User: My target is a Bacteroidota pyrimidine/purine nucleoside phosphorylase: MSTTNNESPVAHNSYFDGTVQSLALATDKGKATVGVMKPGKYTFGTAAPEEMIVVAGELNVKLPGEDWAVYYAHQPFSIAANQSFDVSCDNDVAYICYYG
My starting antibody Fv is: VH: EVQLVQSGAEVKKPGSSVKVSCKASGGTFRDSFFSWVRQAPGQGLEWMGAIVLITDTTNYAQKFQGRVTITADESTSTAYMELSSLRSEDTAVYYCARKLISNPRRLYWGQGTLVTVSS VL: NFMLTQPHSVSESPGKTVTISCTRSSGSFGGGYVQWYQQRPGSAPTTVIYEGSKRPSGVPDRFSGSIDSSSNSASLTISGLKTEDEADYYCQSYDNDGRYGIFGGGTKLTVL

Computed backbone of the complex, before any changes:
Amino acid sequence: MSTTNNESPVAHNSYFDGTVQSLALATDKGKATVGVMKPGKYTFGTAAPEEMIVVAGELNVKLPGEDWAVYYAHQPFSIAANQSFDVSCDNDVAYICYYG
Amino acid sequence: EVQLVQSGAEVKKPGSSVKVSCKASGGTFRDSFFSWVRQAPGQGLEWMGAIVLITDTTNYAQKFQGRVTITADESTSTAYMELSSLRSEDTAVYYCARKLISNPRRLYWGQGTLVTVSS
Amino acid sequence: NFMLTQPHSVSESPGKTVTISCTRSSGSFGGGYVQWYQQRPGSAPTTVIYEGSKRPSGVPDRFSGSIDSSSNSASLTISGLKTEDEADYYCQSYDNDGRYGIFGGGTKLTVL
Repeated sequence: MSTTNNESPVAHNSYFDGTVQSLALATDKGKATVGVMKPGKYTFGTAAPEEMIVVAGELNVKLPGEDWAVYYAHQPFSIAANQSFDVSCDNDVAYICYYG
Repeated sequence: EVQLVQSGAEVKKPGSSVKVSCKASGGTFRDSFFSWVRQAPGQGLEWMGAIVLITDTTNYAQKFQGRVTITADESTSTAYMELSSLRSEDTAVYYCARKLISNPRRLYWGQGTLVTVSS
Repeated sequence: NFMLTQPHSVSESPGKTVTISCTRSSGSFGGGYVQWYQQRPGSAPTTVIYEGSKRPSGVPDRFSGSIDSSSNSASLTISGLKTEDEADYYCQSYDNDGRYGIFGGGTKLTVL
């Protein structure tokens, strides 16, 4: 399920049969991805510390050791490396994720 | 469904290099965190390093820093580990392991590749 | 830059319970920085516990994991021991950044 290739100037990521997709970018804060989630429930793993910021929509998030909480547009949350977290949304969500 | 198939056993001379391949099937390749782990005869598991494809970053155990290079080729769905300046104590079975961002609850292991370093 | 210390071997009779310890020399295990792997002779390892206490699908519930922050140790507990559980067991963790992995020395479990 790869896009047109690594030759594209913008790397494309696709998960869960295409219901979550993101585009890679470099920022002054480091490497990031901007993504879209269709309505659903998803479990993500991490390999580096991540900060996620909801850009549009509302995202339900269950972080390690915490209860479910709702994050609205412009609200951040962080996840440590080598953990997993659960999310769900009833409508489309856009986000940016910073790594590192 | 997720499978990792590694390249075959190799016999190497001291001072040379070895490059072990790990071909992945199942899941989206960029979804991968690949780790490389070795096991000397009769010994335990030893973590060597990892590559995170989504950020194109690598991390190496200090013991191997300067001798190990971990890479991945998306067009062939293959991860690689190259170890240089081989010594007899590098004789081991080398494993690749894969974790998916979208399925982080399981680490998948390759079958292992025996590398023998002898003169 | 830390070590994970495991006992070299443990043994116990079928039907009994065994606990394998994994003590971290510095830093914290955190909330999910412990994995446990089972390895039978001649085979690649398989995961029996991840993120401290979670079981992958297909792993029997007689396998459990825990972390004791006060002693900076993790434990793999196997109840109702079966002869098929005879294997080497490794704990594995990451540094606080999650970038560098380290394995314990491994524990040989004998079921007698």
How does it sit?

Advisor: All structures and binding effects here are computed, not measured. Numbering runs sequentially along each chain. Heavy CDR3 lies against target Y15, F16 and T43 to G45, heavy CDR1 and CDR2 reach target N13, A47 and Y99, and the light chain meets target A81 to S84.

User: Does light G98N outperform the starting design?

Advisor: No, they are predicted to perform alike. Asparagine loses glycine's backbone hydrogen bond to target N82, while heavy D56 gains bonds to target S2 and T3, perhaps compensating. Glycine stays.

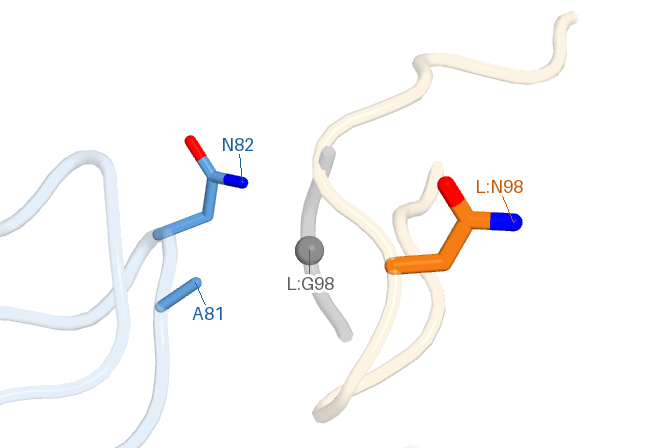
Light G98N near target A81 and N82, with the old residue gray, the new orange and the target blue. Dashes in these pictures mark polar contacts in a single prediction; some don't hold up in repeat predictions, and the text doesn't count them.

User: Does heavy I101L with light G98D bind better or worse?

Advisor: Worse; predicted binding drops. Leucine shifts from target Y15 and F44 toward G45 to A47, and aspartate loses the bond to target N82. Either swap could be responsible.

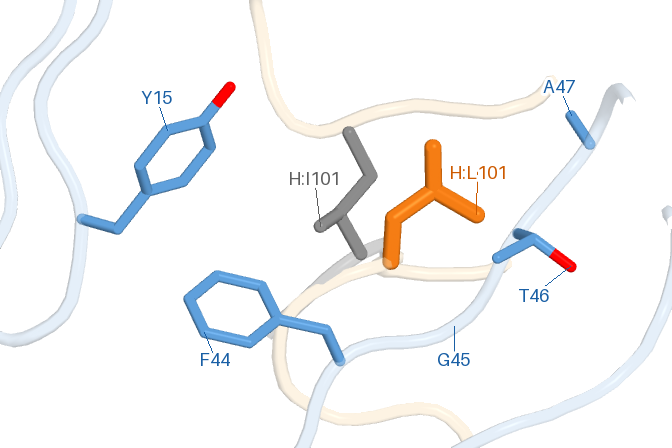
Heavy I101L near target Y15, F44 and G45 to A47.

User: Is the effect of heavy I101K positive, negative or null?

Advisor: Positive, in the predictions. Lysine keeps isoleucine's contacts with target Y15, F44 and G45, adding another hydrogen bond to G45's backbone and a salt bridge with target E50. Its carbon stem seems to suit the rings while its charged tip reaches the acid. This becomes the best design so far.

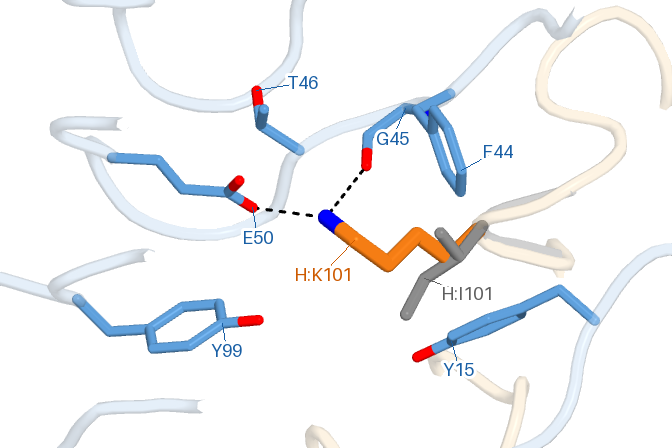
Heavy I101K near target Y15, F44, G45 and E50.

User: Does heavy K101Q improve or worsen binding?

Advisor: It greatly worsens predicted binding. Glutamine keeps the backbone pairing with target G45 but loses the aromatic packing and salt bridge, suggesting polarity alone is insufficient.

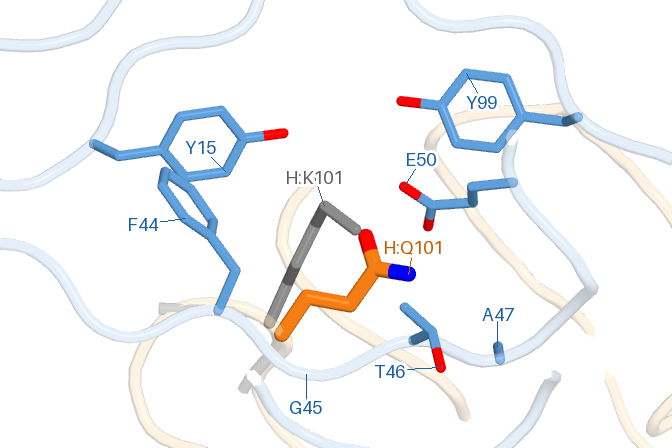
Heavy K101Q near target Y15, F44 and E50.

User: Does heavy F33A with light G98N gain or lose affinity?

Advisor: It loses much of its predicted affinity, and the pose moves. Asparagine adds a bond to target A81, but alanine cannot cover target G45 to A47 as phenylalanine does. Since G98N alone is neutral in the starting design, the missing ring is the likelier cause.

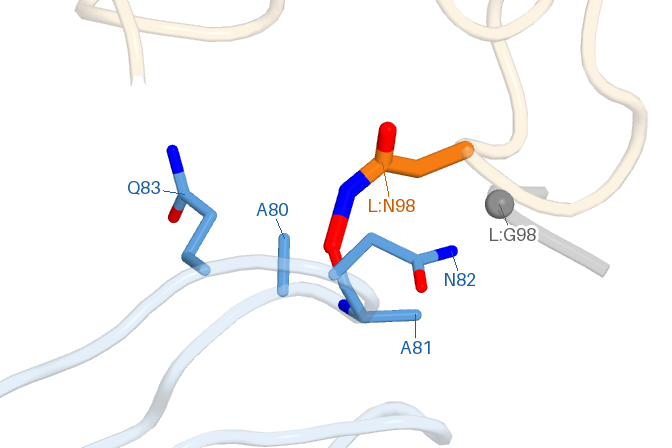
Light G98N near target A81 and N82.

User: How does light G31K fare against the best design so far?

Advisor: Far worse, by prediction. Glycine grazes target Q83, and lysine only brushes that residue, P64 and G65. Heavy V52 and P104 lose packing against target A47 and S84 respectively, so the bulk may unsettle the fit.

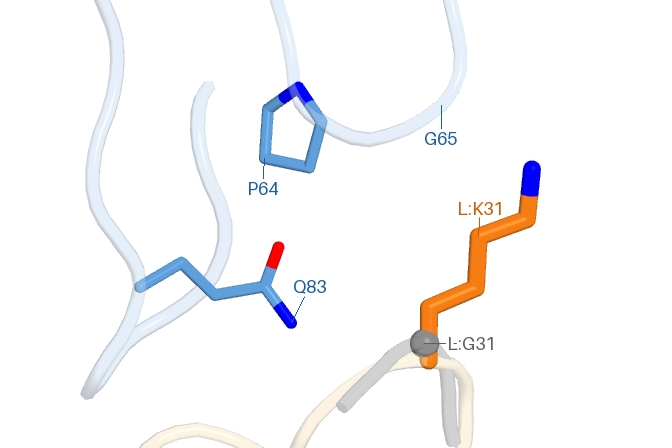
Light G31K near target P64, G65 and Q83.

User: Does heavy V52I with heavy I54A outperform the best design so far?

Advisor: No, their modelled binding is alike. Isoleucine extends from target A47 to A48 and Y99, while alanine still touches Y99 and gains a backbone bond to target N13. Heavy T55 loses its bond to target K31, possibly offsetting this. The mutant is set aside.

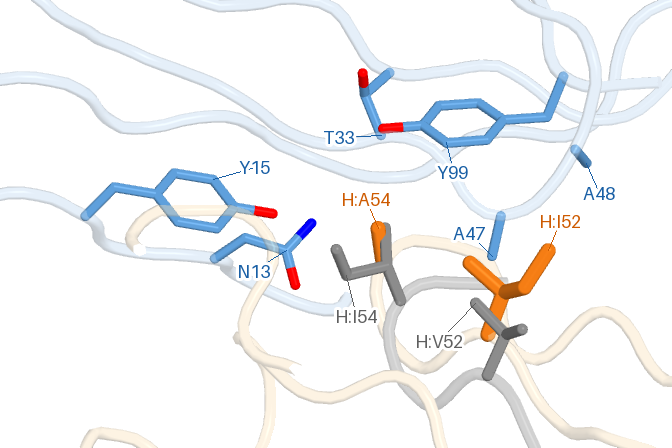
Heavy V52I and I54A near target N13, A47, A48 and Y99.

User: Would heavy R30Q with heavy F33Y bind better or worse?

Advisor: Worse; predicted binding drops sharply and the antibody repositions. Glutamine loses arginine's hydrogen bond to target N13. Tyrosine bonds to target N82 but leaves G45 and T46. Their effects cannot be separated here.

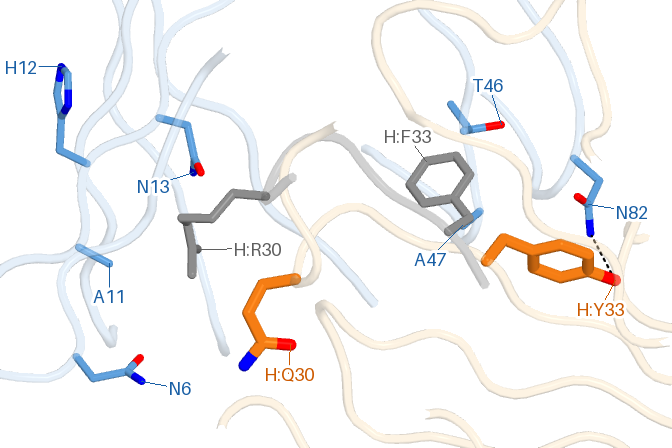
Heavy R30Q and F33Y near target N13, T46, A47 and N82.

User: Is heavy R105K positive, negative or null for affinity?

Advisor: Null, as computed. Arginine only skims target T43 in this design, and lysine makes no lasting contact, so little seems at stake. Arginine stays.

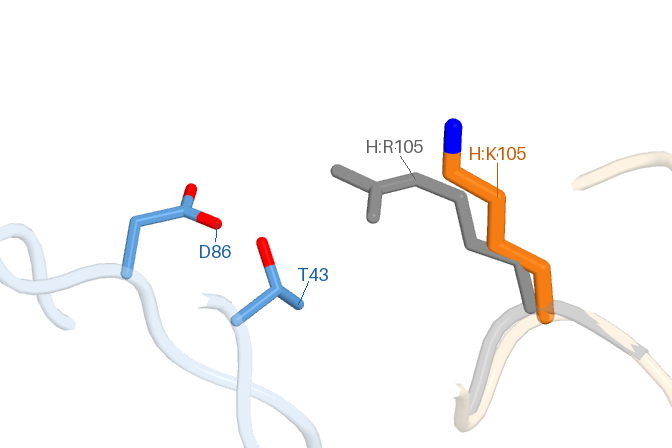
Heavy R105K near target T43 and D86.

User: Does heavy I54A with heavy T55V improve or worsen binding?

Advisor: It improves predicted binding. Alanine again adds the backbone bond to target N13. Valine keeps threonine's backbone bond to target K31 and contact with Y99, and also nestles against K31 and A32. Heavy framework residues gain contacts with target T3 and N5. Replacing a hydroxyl with a methyl plausibly suits the nonpolar parts of K31 and A32, though T55V is not tested alone. Both swaps carry forward.

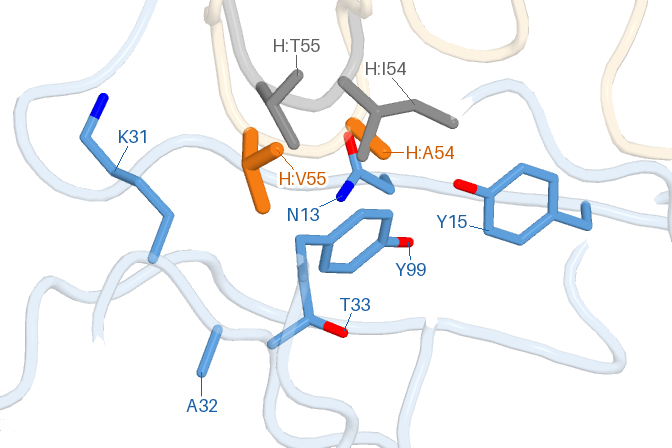
Heavy I54A and T55V near target N13, K31, A32 and Y99.

User: Does the heavy T57L mutant gain or lose affinity?

Advisor: Neither; predicted affinity is about unchanged. Threonine's packing against target K31 gives way to glancing contacts, while heavy D56 gains a backbone bond to K31, perhaps an even trade. Threonine stays.

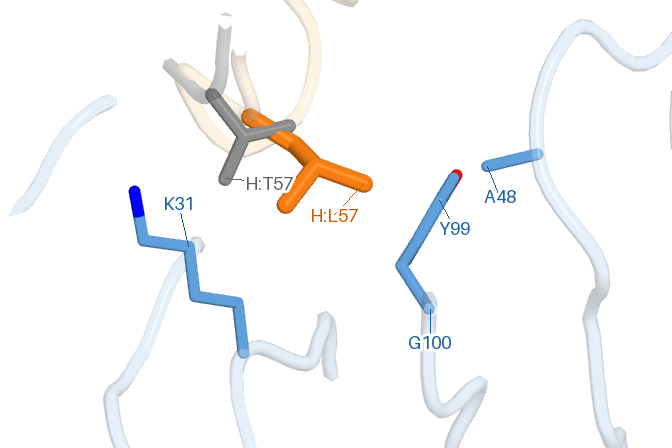
Heavy T57L near target K31, A48, Y99 and G100.

User: How does heavy R105E with light G32D fare?

Advisor: Far worse, in the predictions. Neither position holds the target before or after, yet the pose changes and heavy A54 and V55 lose contacts. Added negative charge may matter, but local contacts don't explain it.

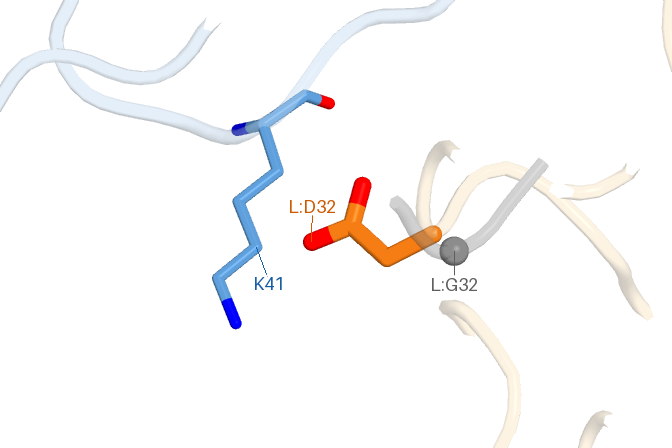
Light G32D near target K41, with the old binder overlaid on the new pose.

User: Does heavy S102F outperform the best design so far?

Advisor: No, it is predicted to underperform badly. Serine fits against target Y15 and F16, where a ring may lack room. That is uncertain, because the mutant cannot be placed reliably on the target.

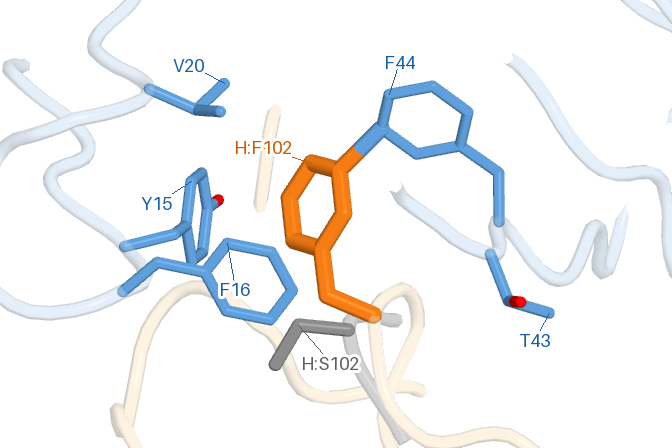
Heavy S102F near target Y15, F16 and F44.

User: Does reverting with heavy K101I bind better or worse?

Advisor: Worse; expected binding drops. Isoleucine retains target Y15 and the G45 backbone pairing but loses F44, the extra G45 bond and the E50 salt bridge. This again points to lysine's reach and charge.

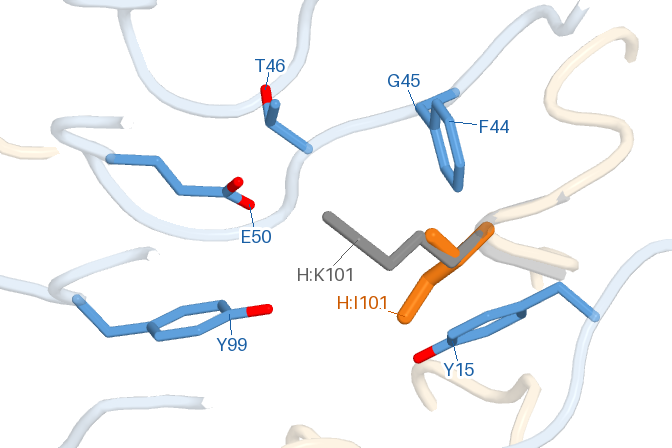
Heavy K101I near target Y15, F44, G45 and E50.

User: Is the effect of heavy R30T positive, negative or null?

Advisor: Strongly negative, as modelled. Arginine hydrogen-bonds to target N6 and N13, whereas threonine only grazes H12, N13 and Y15. It is probably too short to replace those bonds.

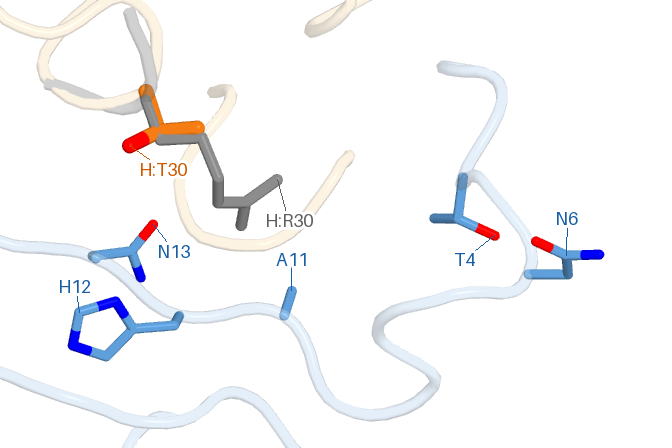
Heavy R30T near target N6, H12 and N13.

User: Does light E51S with light R99T improve or worsen binding?

Advisor: It worsens predicted binding. Serine trades glutamate's packing and hydrogen bonds at target S84 for a bond to Q83, and threonine loses arginine's bond to the backbone of target G100. Either shortening could be costly.

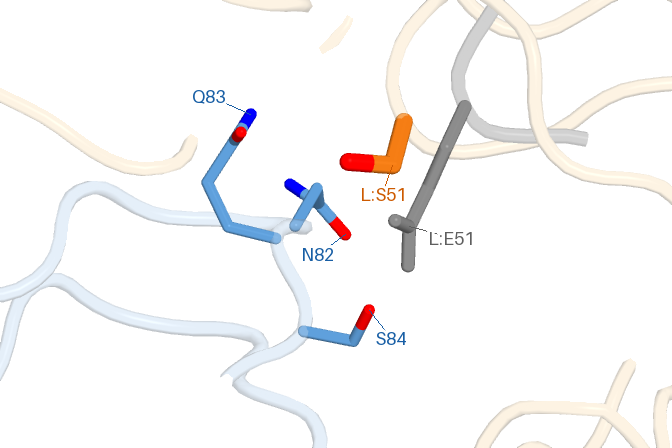
Light E51S near target N82, Q83 and S84.

User: Does heavy V52I alone gain or lose affinity?

Advisor: Neither; computed affinity is about the same. The larger side chain sits more firmly on target A47, but heavy T57 loses its packing against target K31, possibly cancelling the gain. Valine stays.

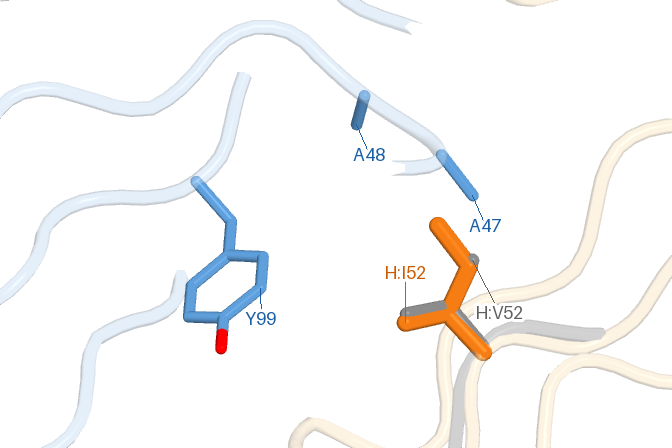
Heavy V52I near target A47, A48 and Y99.

User: How does heavy F33I with light G98N fare?

Advisor: It is predicted to fare worse. Isoleucine keeps target A47 but misses G45 and T46, while asparagine exchanges the target N82 bond for contact with A81. The lost ring is again the likelier cause, though it is not isolated.

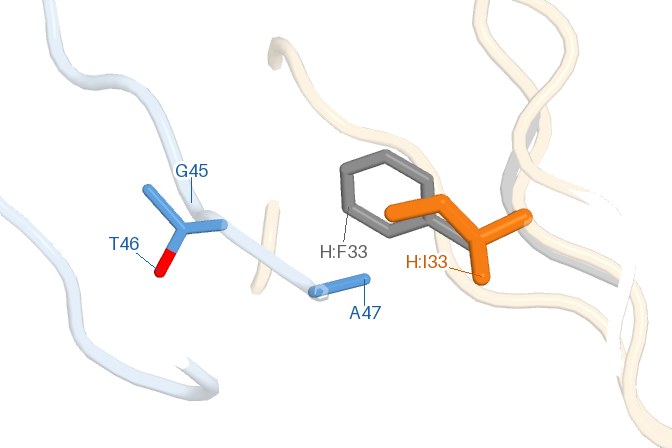
Heavy F33I near target G45, T46 and A47.

User: Which design is best overall?

Advisor: The one carrying heavy I54A, T55V and I101K, predicted to bind far better than the start: VH: EVQLVQSGAEVKKPGSSVKVSCKASGGTFRDSFFSWVRQAPGQGLEWMGAIVLAVDTTNYAQKFQGRVTITADESTSTAYMELSSLRSEDTAVYYCARKLKSNPRRLYWGQGTLVTVSS VL: NFMLTQPHSVSESPGKTVTISCTRSSGSFGGGYVQWYQQRPGSAPTTVIYEGSKRPSGVPDRFSGSIDSSSNSASLTISGLKTEDEADYYCQSYDNDGRYGIFGGGTKLTVL

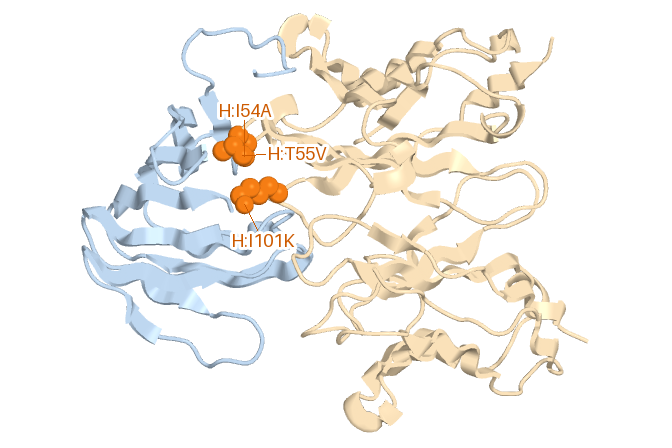
The final complex, with the target pale blue, the binder pale orange and heavy I54A, T55V and I101K as orange spheres.

User: What does this target want from a binder?

Advisor: The predictions favor lysine at heavy 101, lying across target Y15 and F44 to reach E50, and arginine at heavy 30, bonding to target N6 and N13. They favor alanine and valine together at heavy 54 and 55, beside target K31, A32 and Y99, and small serine at heavy 102. Less directly, paired swaps support keeping heavy F33's ring over target G45 to A47, and the long polar side chains of light E51 and R99 at target S84 and G100.

Heavy 52 and 57 tolerate somewhat larger aliphatic residues without predicted gain. The predictions argue against uncharged replacements at heavy 101, a bulky ring at heavy 102, lysine at light 31, and acids introduced together at heavy 105 and light 32.